Side-chain substitutions in a minibinder against a ferredoxin

The target was a ferredoxin from Pseudomonadota: MIEVTFVTNDGKTVQAPENSNLLRVSLREQGGIPFKCGGGICGTCRCRIEEGQEHTDPVKKKEKNHLSEEDIEQGYRLACQTFLLGNVKVAWG

The starting design was an 84-residue minibinder: GDGEYFRKFTPSDEEIAEDFEEFIEFIRDLLAGGLILSKKQLRDLINFVDDIIKVFAKNKNKKIQKLLRIFKRLKAKMIRLLNQ

In silico complex, binder last:
């Protein structure tokens, strides 16, 4: 089990299995990450991994349609494309 | 970046199909009860699916046309879910 903290949702903290999809954890646990699609098409699930960036899978090519090089360096991801290998703290907005 | 996929670059039909397949899996999880959406979120999702169908209606790729038919069926199911 890994720990996910939704900083923008008052620090709500939940447990999830390793290799869980971040957006799906947020939906299941009422984490609050915004979304309009789940396939990386619209970019609405844009969030920042404030802690634990090294605990996520690599940034995918399709995310670069919505994220600049600077965004990626600062820890921004599309939640629908992000898989969690360890504890993270996530913010958005 | 405003998240308007179709204006930033011209993806290949294979890239489009991969994105659609992933999105379809997301919708299937929703319909199977694995995801909880508000009515507003569900309406927004339905509208986005409708936009996909409209934008890609004339795309000649057979795989994309097959995926659009799936989106149409899933849209109908999501509308029924919305009206419960």
């Amino acid at each position: 089990m890994i720990e996910v903290t939704f900083v923008t949702n008052d620090g709500k903290t939940v447990q999830a299995p390793e290799n869980s999809n971040l957006l799906r954890v947020s939906l299941r646990e009422q984490g609050g990450i915004p979304f309009k699609c789940g396939g990386g098409i619209c970019g609405t699930c844009r969030c920042r991994i404030e802690e634990g960036q090294e605990h996520t899978d690599p940034v995918k090519k399709k995310e670069k349609n919505h994220l600049s090089e600077e965004d990626i360096e600062q820890g921004y991801r599309l939640a629908c494309q992000t898989f969690l290998l360890g504890n993270v703290k996530v913010a958005w907005g | 970046g405003d998240g308007e996929y179709f204006r930033k670059f011209t993806p290949s039909d294979e890239e489009i199909a991969e994105d659609f397949e992933e999105f379809i899996e997301f919708i299937r999880d929703l319909l199977a009860g694995g995801l909880i959406l508000s009515k507003k979120q569900l309406r927004d999702l339905i509208n986005f699916v409708d936009d996909i169908i409209k934008v890609f209606a004339k795309n000649k790729n057979k795989k994309i046309q097959k995926l659009l038919r799936i989106f149409k069926r899933l849209k109908a199911k999501m509308i029924r879910l919305l009206n419960q």

The site had a largely nonpolar center, formed by target Leu23 and Leu27 and a glycine-rich loop carrying Phe35, Cys37, Ile41 and Cys42. Around it lay the target's basic Arg24, Arg28, Lys36, Lys61 and Lys62 and polar Asn65 and Gln81. The binder met this surface with three helices and a loop. All structures and effects on binding here were computed rather than measured, so they may be mistaken. Each round was compared with the working design, meaning the best variant up to that point.

Round 1 combined Phe6Tyr and Glu25Asp. Binder Phe6, in helix 1, had no steady target contact, and Glu25, in helix 2, only grazed target Arg24. The pair was predicted to be helpful and entered the working design. Asp25 formed a salt bridge with Arg24, while Tyr6 brushed target Ile41 and Asn65. The shorter acid may have placed its charge better, though the two substitutions were not tested apart.

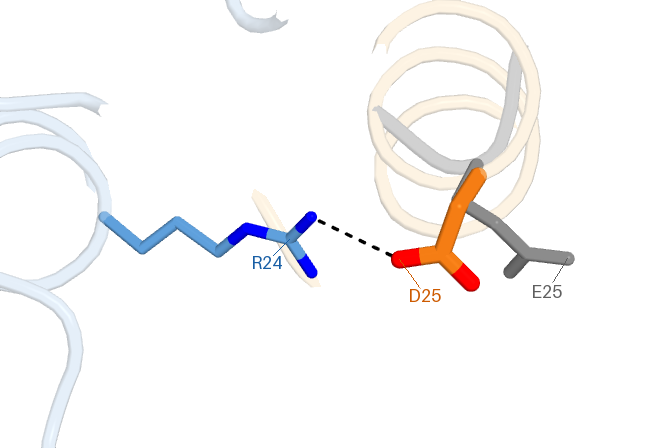
Glu25Asp beside target Arg24, with the old side chain in gray, the new one in orange and the target in blue. These views use one predicted model apiece and draw its polar contacts as dashes; the text goes by what most predictions agree on, which may be fewer bonds.

Round 2 made Glu22Ser and Phe26Thr in helix 2. Glu22 had a salt bridge to target Lys62 and a hydrogen bond to Gln81, and Phe26 lay against target Leu23, Arg24, Leu27, Phe35 and Gly38. The change was predicted to destabilize the complex greatly and was dropped. The binder could no longer be placed reliably. Removing a charge and a large ring together probably cost too much of the interface.

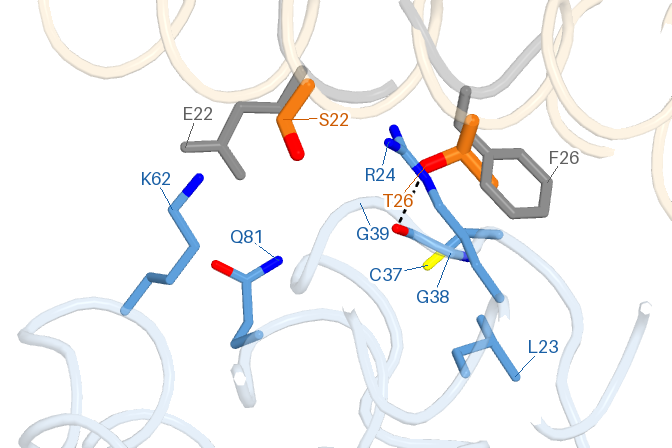
Phe26Thr and Glu22Ser, with target Leu23, Arg24, Gly38, Lys62 and Gln81.

Round 3 tried Glu15Asp and Asp19Gln, at helix 2 acids that paired with target Lys61 and Lys62, respectively. This was predicted to be harmful, so both original residues stayed. Asp15 made no lasting contact, and Gln19 kept touching target Ile41 but traded its salt bridge for a hydrogen bond to the backbone of target Gly40. That bond apparently could not make up for the lost charge pairing.

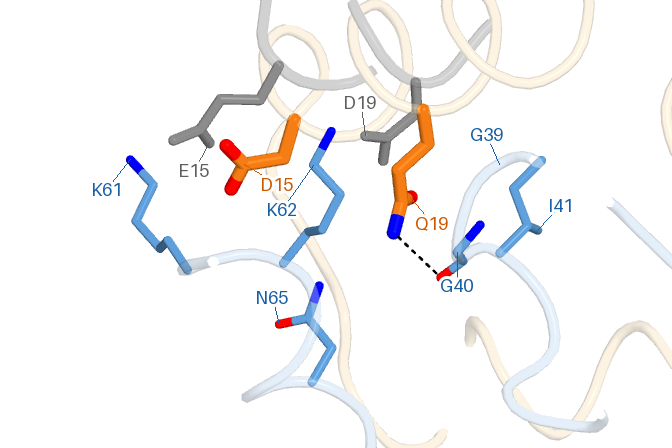
Asp19Gln and Glu15Asp, with target Gly40, Ile41, Lys61 and Lys62.

In round 4, Phe23Met replaced a helix 2 ring that rested on target Cys37, Gly38 and Ile41. The substitution was predicted to stabilize the complex strongly and was carried forward. Met23 retained Cys37 and Ile41, and binder Leu45 now reached Cys37 too, although binder Lys8 and Phe20 lost contacts. Flexible methionine may have fitted the target loop better than a rigid ring, letting helix 3 settle against it.

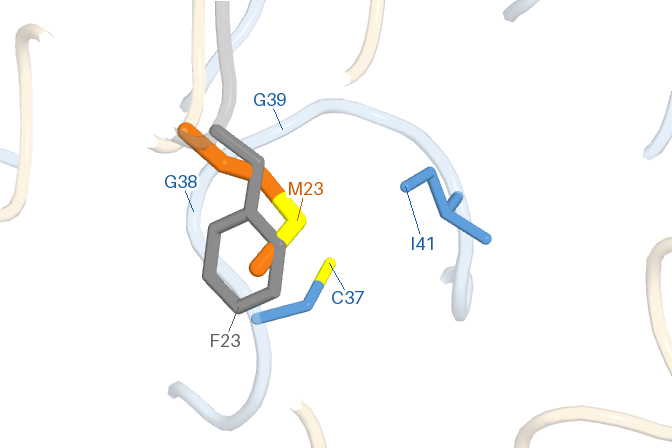
Phe23Met, with target Cys37, Gly38, Gly39 and Ile41.

Round 5 tested Asp25His, at the acid bridged to target Arg24. It was predicted to be harmful and was set aside. His25 hardly reached the arginine, and binder Leu35 lost target Leu27. Histidine is mostly neutral, so the missing salt bridge was the likely cost, despite some new contacts from helix 1.

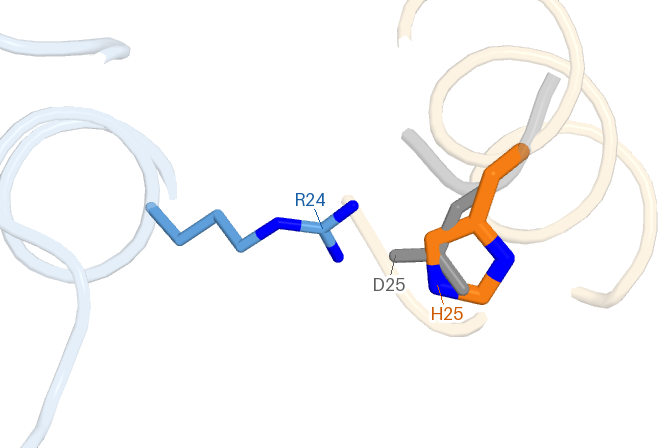
Asp25His, with target Arg24.

Round 6 used Glu15Gln to neutralize the binder's partner for target Lys61. This was predicted to be harmless but no improvement, and Glu15 remained. Gln15 lost the salt bridge and merely skimmed target Lys62. That bridge therefore seemed to contribute little, as is common when water competes for both charges.

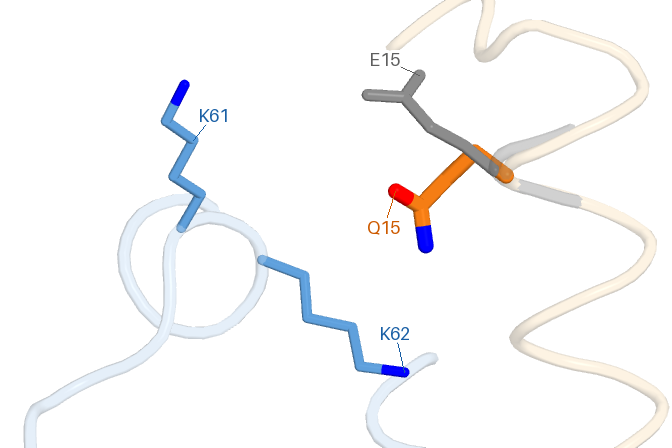
Glu15Gln, with target Lys61 and Lys62.

Round 7 paired Glu15Tyr with Phe26Tyr. Glu15 was bridged to target Lys61, and Phe26 sat among target Arg24, Leu27, Phe35 and Gly38. Predicted to be very harmful, the pair was discarded. No dependable binding arrangement emerged, so there were no new contacts to read. Since position 15 had tolerated losing its charge, a hydroxyl forced into the nonpolar patch at 26 was a plausible cause, but the bulk of Tyr15 could not be excluded.

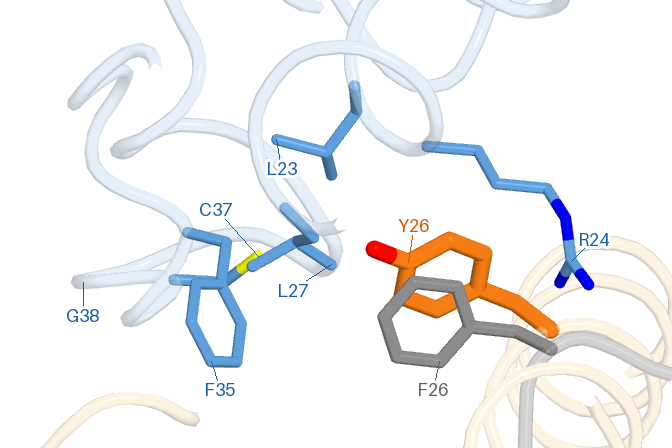
Phe26Tyr, with target Leu23, Arg24, Leu27, Phe35 and Gly38.

Round 8 brought Phe9Thr and Leu35Trp. Phe9, in helix 1, leaned on target Asn65, and Leu35, in the binder loop, on target Arg24 and Leu27. Together they were predicted to destabilize the complex, and neither was kept. Thr9 hydrogen-bonded to Asn65 and Trp35 kept the leucine's partners, but binder Asp25 and Phe26 lost Arg24, and binder Leu37 lost Leu27. The large indole may have crowded its neighbors, though its effect was not isolated.

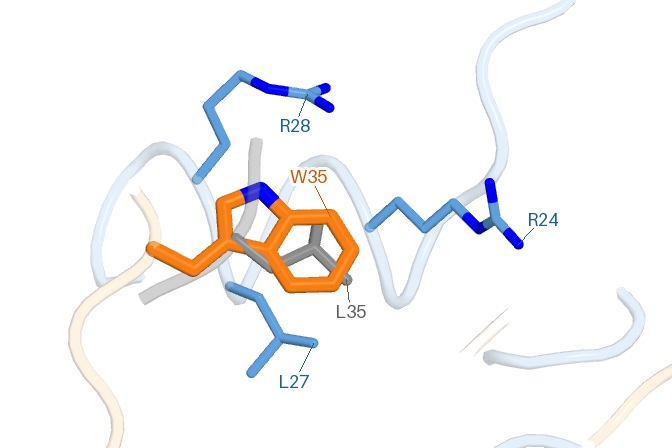
Leu35Trp, with target Arg24, Leu27 and Arg28.

In round 9, Asp19Glu lengthened the acid that touched target Ile41 and paired with Lys62. The extra methylene was predicted to be harmful, and aspartate stayed. Glu19 still met Ile41 but formed no salt bridge, suggesting that the position of the charge mattered as well as its sign.

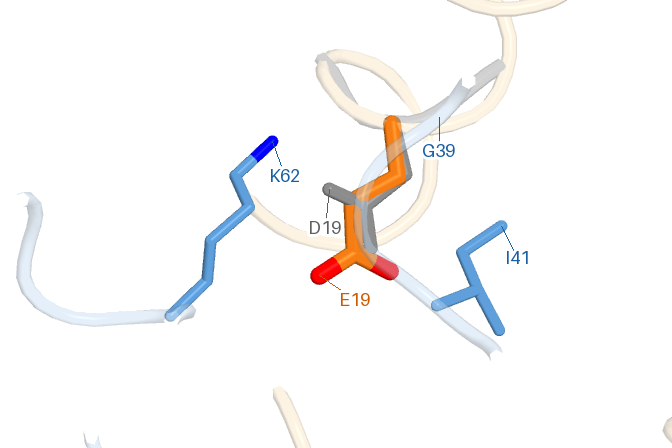
Asp19Glu, with target Gly39, Ile41 and Lys62.

Round 10 returned to a salt bridge with target Arg24 through Asp25Thr. The substitution was predicted to destabilize the complex and was dropped. Thr25 made only glancing contact with Arg24, binder Phe26 lost that residue, and binder Leu35 lost target Leu27. As with histidine, a polar side chain seemed a poor stand-in for a well-placed carboxylate.

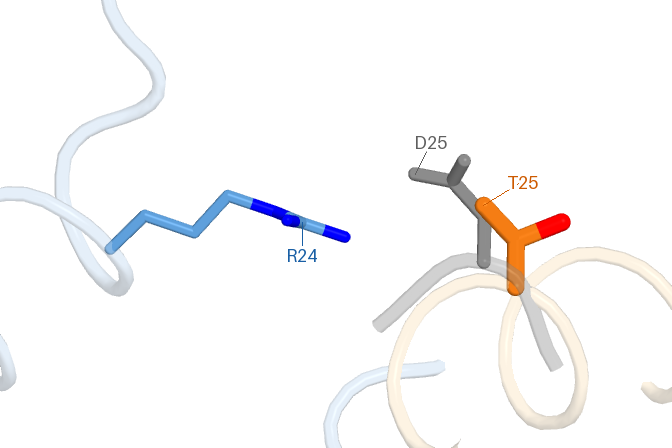
Asp25Thr, with target Arg24.

Round 11 combined Phe26Tyr and Ile36Ser. Phe26 contacted target Arg24, Leu27, Phe35 and Gly38, while Ile36, in the binder loop, lightly touched target Leu27, Arg28 and Gln30. The variant was predicted to be severely harmful and was rejected. Its position on the target was too uncertain to interpret. Both variants carrying Tyr26 had now behaved this way, which cast suspicion on the hydroxyl, although each included another substitution.

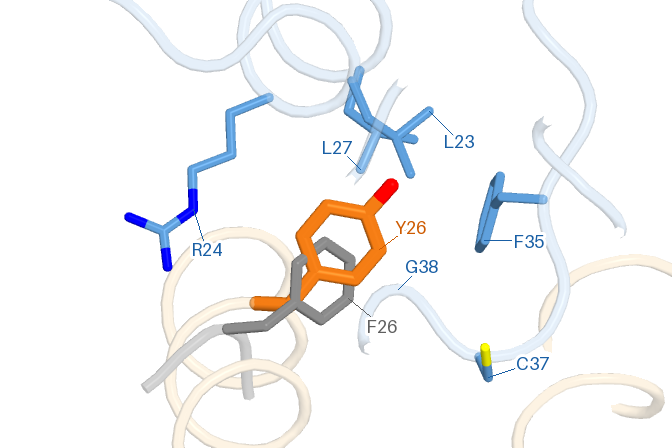
Phe26Tyr, with target Leu23, Arg24, Leu27, Phe35 and Cys37.

Round 12 made Asp29Ser, at the other helix 2 acid paired with target Arg24. It was predicted to be harmful, leaving the working design unchanged. Ser29 scarcely met the arginine. Binder positions 25 and 29 lay one helical turn apart, and Arg24 appeared to favor an acid at both.

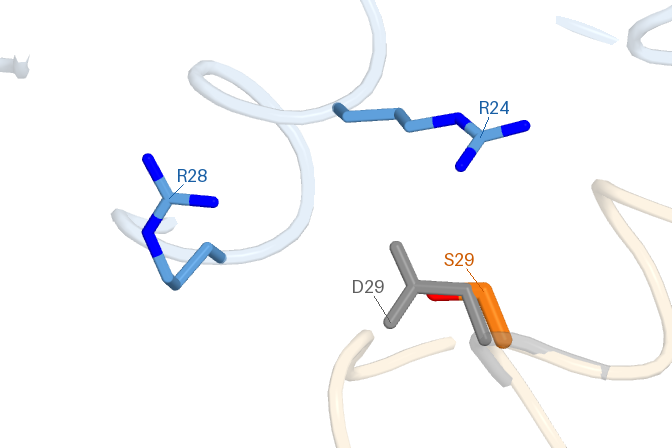
Asp29Ser, with target Arg24 and Arg28.

In round 13, Phe9Tyr added a hydroxyl to the ring lying against target Asn65. The addition was predicted to be harmless, with no gain, and was not adopted. Tyr9 made the same contact, so the hydroxyl probably had little to do there.

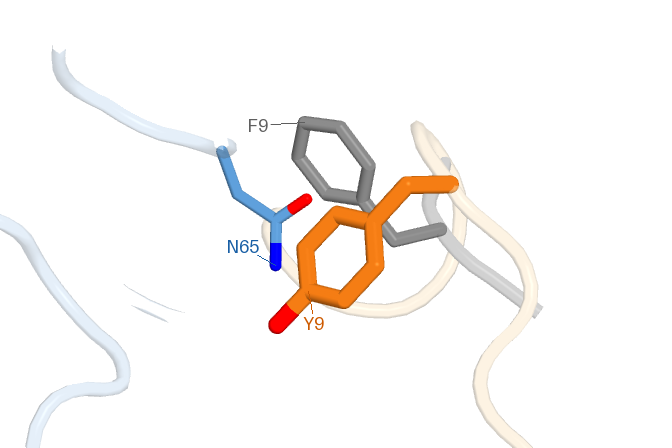
Phe9Tyr, with target Asn65.

Round 14 introduced Asp2Pro at the start of helix 1, where the aspartate had only brushed target Lys36. It was predicted to be very helpful and joined the working design. Pro2 just grazed target Ile41, binder Tyr5 gained contact with target Asn65, and binder Met23 lost Ile41. These small shifts did not explain so large an effect. Proline is often well suited to the first turn of a helix, so it may have acted on the binder's own shape.

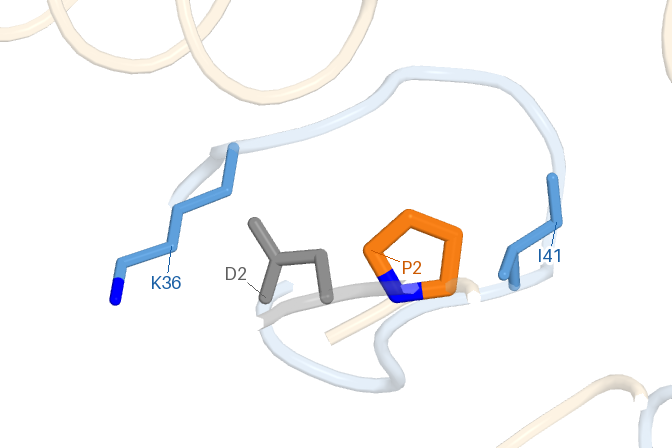
Asp2Pro, with target Lys36 and Ile41.

Round 15 altered the binder loop with Gly34Asn and Leu37Val. Gly34 had marginal contact with target Arg28, and Leu37 rested on target Leu27 and Phe35. The pair was predicted to stabilize the complex, and both were carried forward. The new residues kept the same partners, but binder Ile36 gained a backbone-to-backbone hydrogen bond with target Leu27 and a contact with Gln30. The loop may have seated more closely, through either substitution or both.

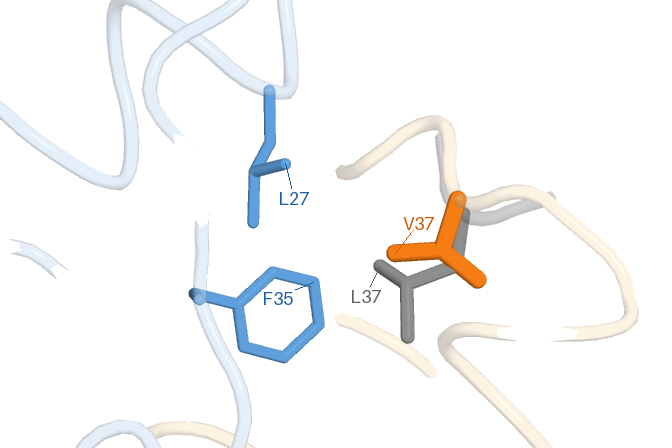
Leu37Val, with target Leu27 and Phe35.

In round 16, Asp29Arg reversed the charge of a residue that lay against target Arg24 and formed a salt bridge with it. The reversal was predicted to destabilize the complex sharply and was discarded. Arg29 stayed beside Arg24, putting like charges together. Repulsion added to a lost salt bridge would explain a larger penalty than serine had incurred.

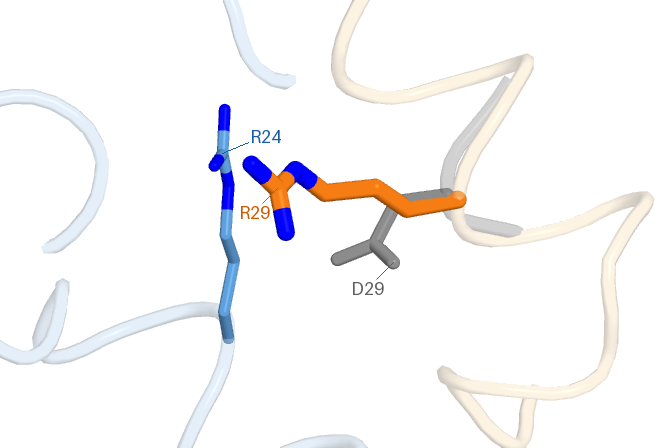
Asp29Arg, with target Arg24.

Round 17 tried Tyr6Phe and Phe48Tyr. By then Tyr6 rested on target Ile41, and Phe48, in helix 3, covered target Cys37, Ile41 and Cys42. The combination was predicted to be harmless but no better, so the working design stood. Both rings kept their partners, and Tyr48 also reached target Lys36. Unless opposing effects canceled, neither hydroxyl mattered much.

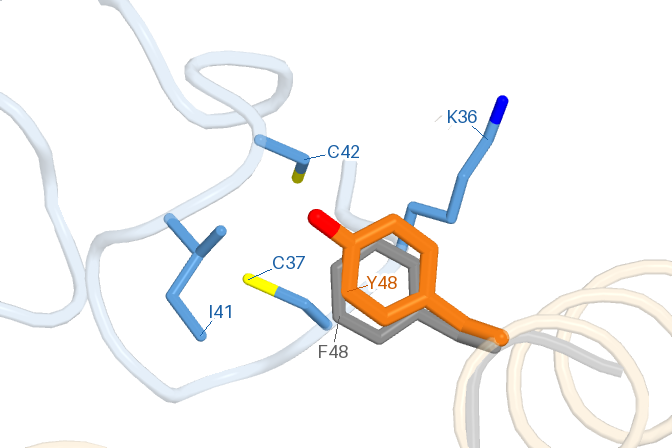
Phe48Tyr, with target Lys36, Cys37, Ile41 and Cys42.

Round 18 joined Asp19Gln to Asp44Trp. Asp19 touched target Ile41 and paired with Lys62, and Asp44, in helix 3, lay against target Lys36. This was predicted to be highly harmful and was not kept. The binder adopted a different pose, with Gln19 against target Phe35 and hydrogen-bonded to its backbone, and Trp44 on target Gly38, Gly39 and Cys80. The lost charge, the added bulk or both may have disfavored the original arrangement.

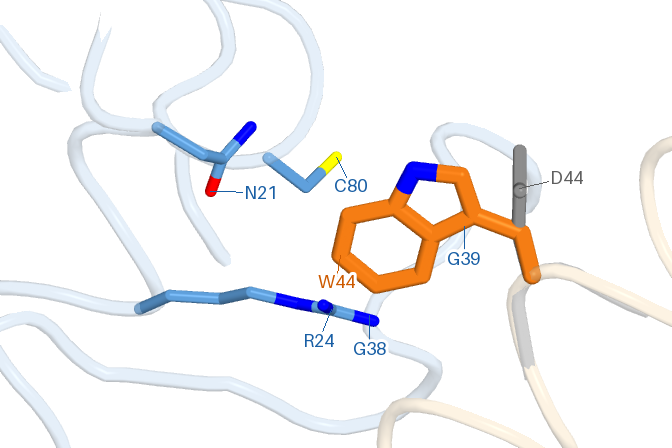
Asp44Trp, with the old binder laid onto the new pose, beside target Asn21, Arg24, Gly38, Gly39 and Cys80.

Round 19 tested Phe9His, at the helix 1 ring next to target Asn65. Histidine was predicted to be harmless, without any advantage, and phenylalanine was retained. His9 preserved the contact, as tyrosine had, suggesting that various flat rings could serve there.

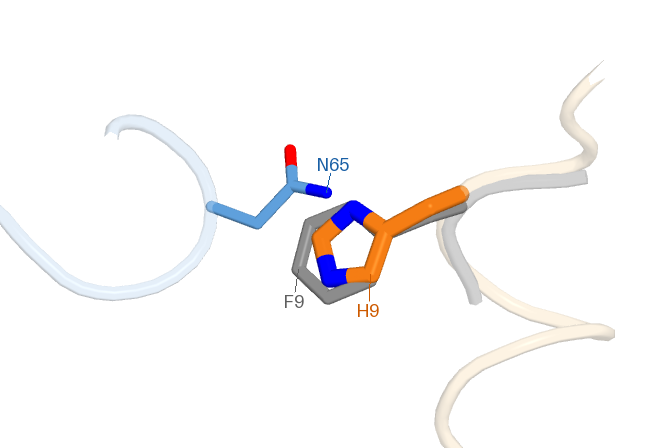
Phe9His, with target Asn65.

The best design overall was the working design from round 15, carrying Asp2Pro, Phe6Tyr, Phe23Met, Glu25Asp, Gly34Asn and Leu37Val. Together these were predicted to stabilize the complex greatly relative to the start, and the interface was modelled with confidence. Its sequence was: GPGEYYRKFTPSDEEIAEDFEEMIDFIRDLLAGNLIVSKKQLRDLINFVDDIIKVFAKNKNKKIQKLLRIFKRLKAKMIRLLNQ

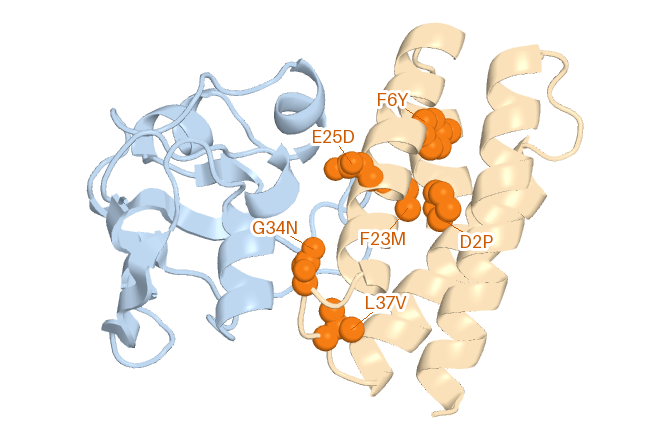
The whole final complex, with the target in pale blue, the binder in pale orange and the side chains that differ from the start as orange spheres.

Against this target, the predictions favored a nonpolar center flanked by precisely placed acids. In the center, binder Phe26 covered target Leu23, Leu27 and Phe35, supported by aliphatic side chains at binder loop positions 35 and 37. Binder Met23, preferred over phenylalanine, joined Leu45 and Phe48 around target Cys37, while binder Tyr5 and Tyr6 met target Ile41. On the flanks, the favored arrangement had aspartates at binder 25 and 29 for target Arg24, and an aspartate at 19, alongside Glu22, for target Lys62. Proline was favored at binder position 2, as was Asn34 together with Val37. Position 15 tolerated glutamine, and position 9 accepted tyrosine or histidine.

The predictions argued against neutral residues at binder 25 or 29, a longer acid at 19 and especially a positive charge at 29. On the less certain evidence of paired substitutions, they also favored leaving Glu22 and Phe26 alone and keeping tryptophan out of binder positions 35 and 44.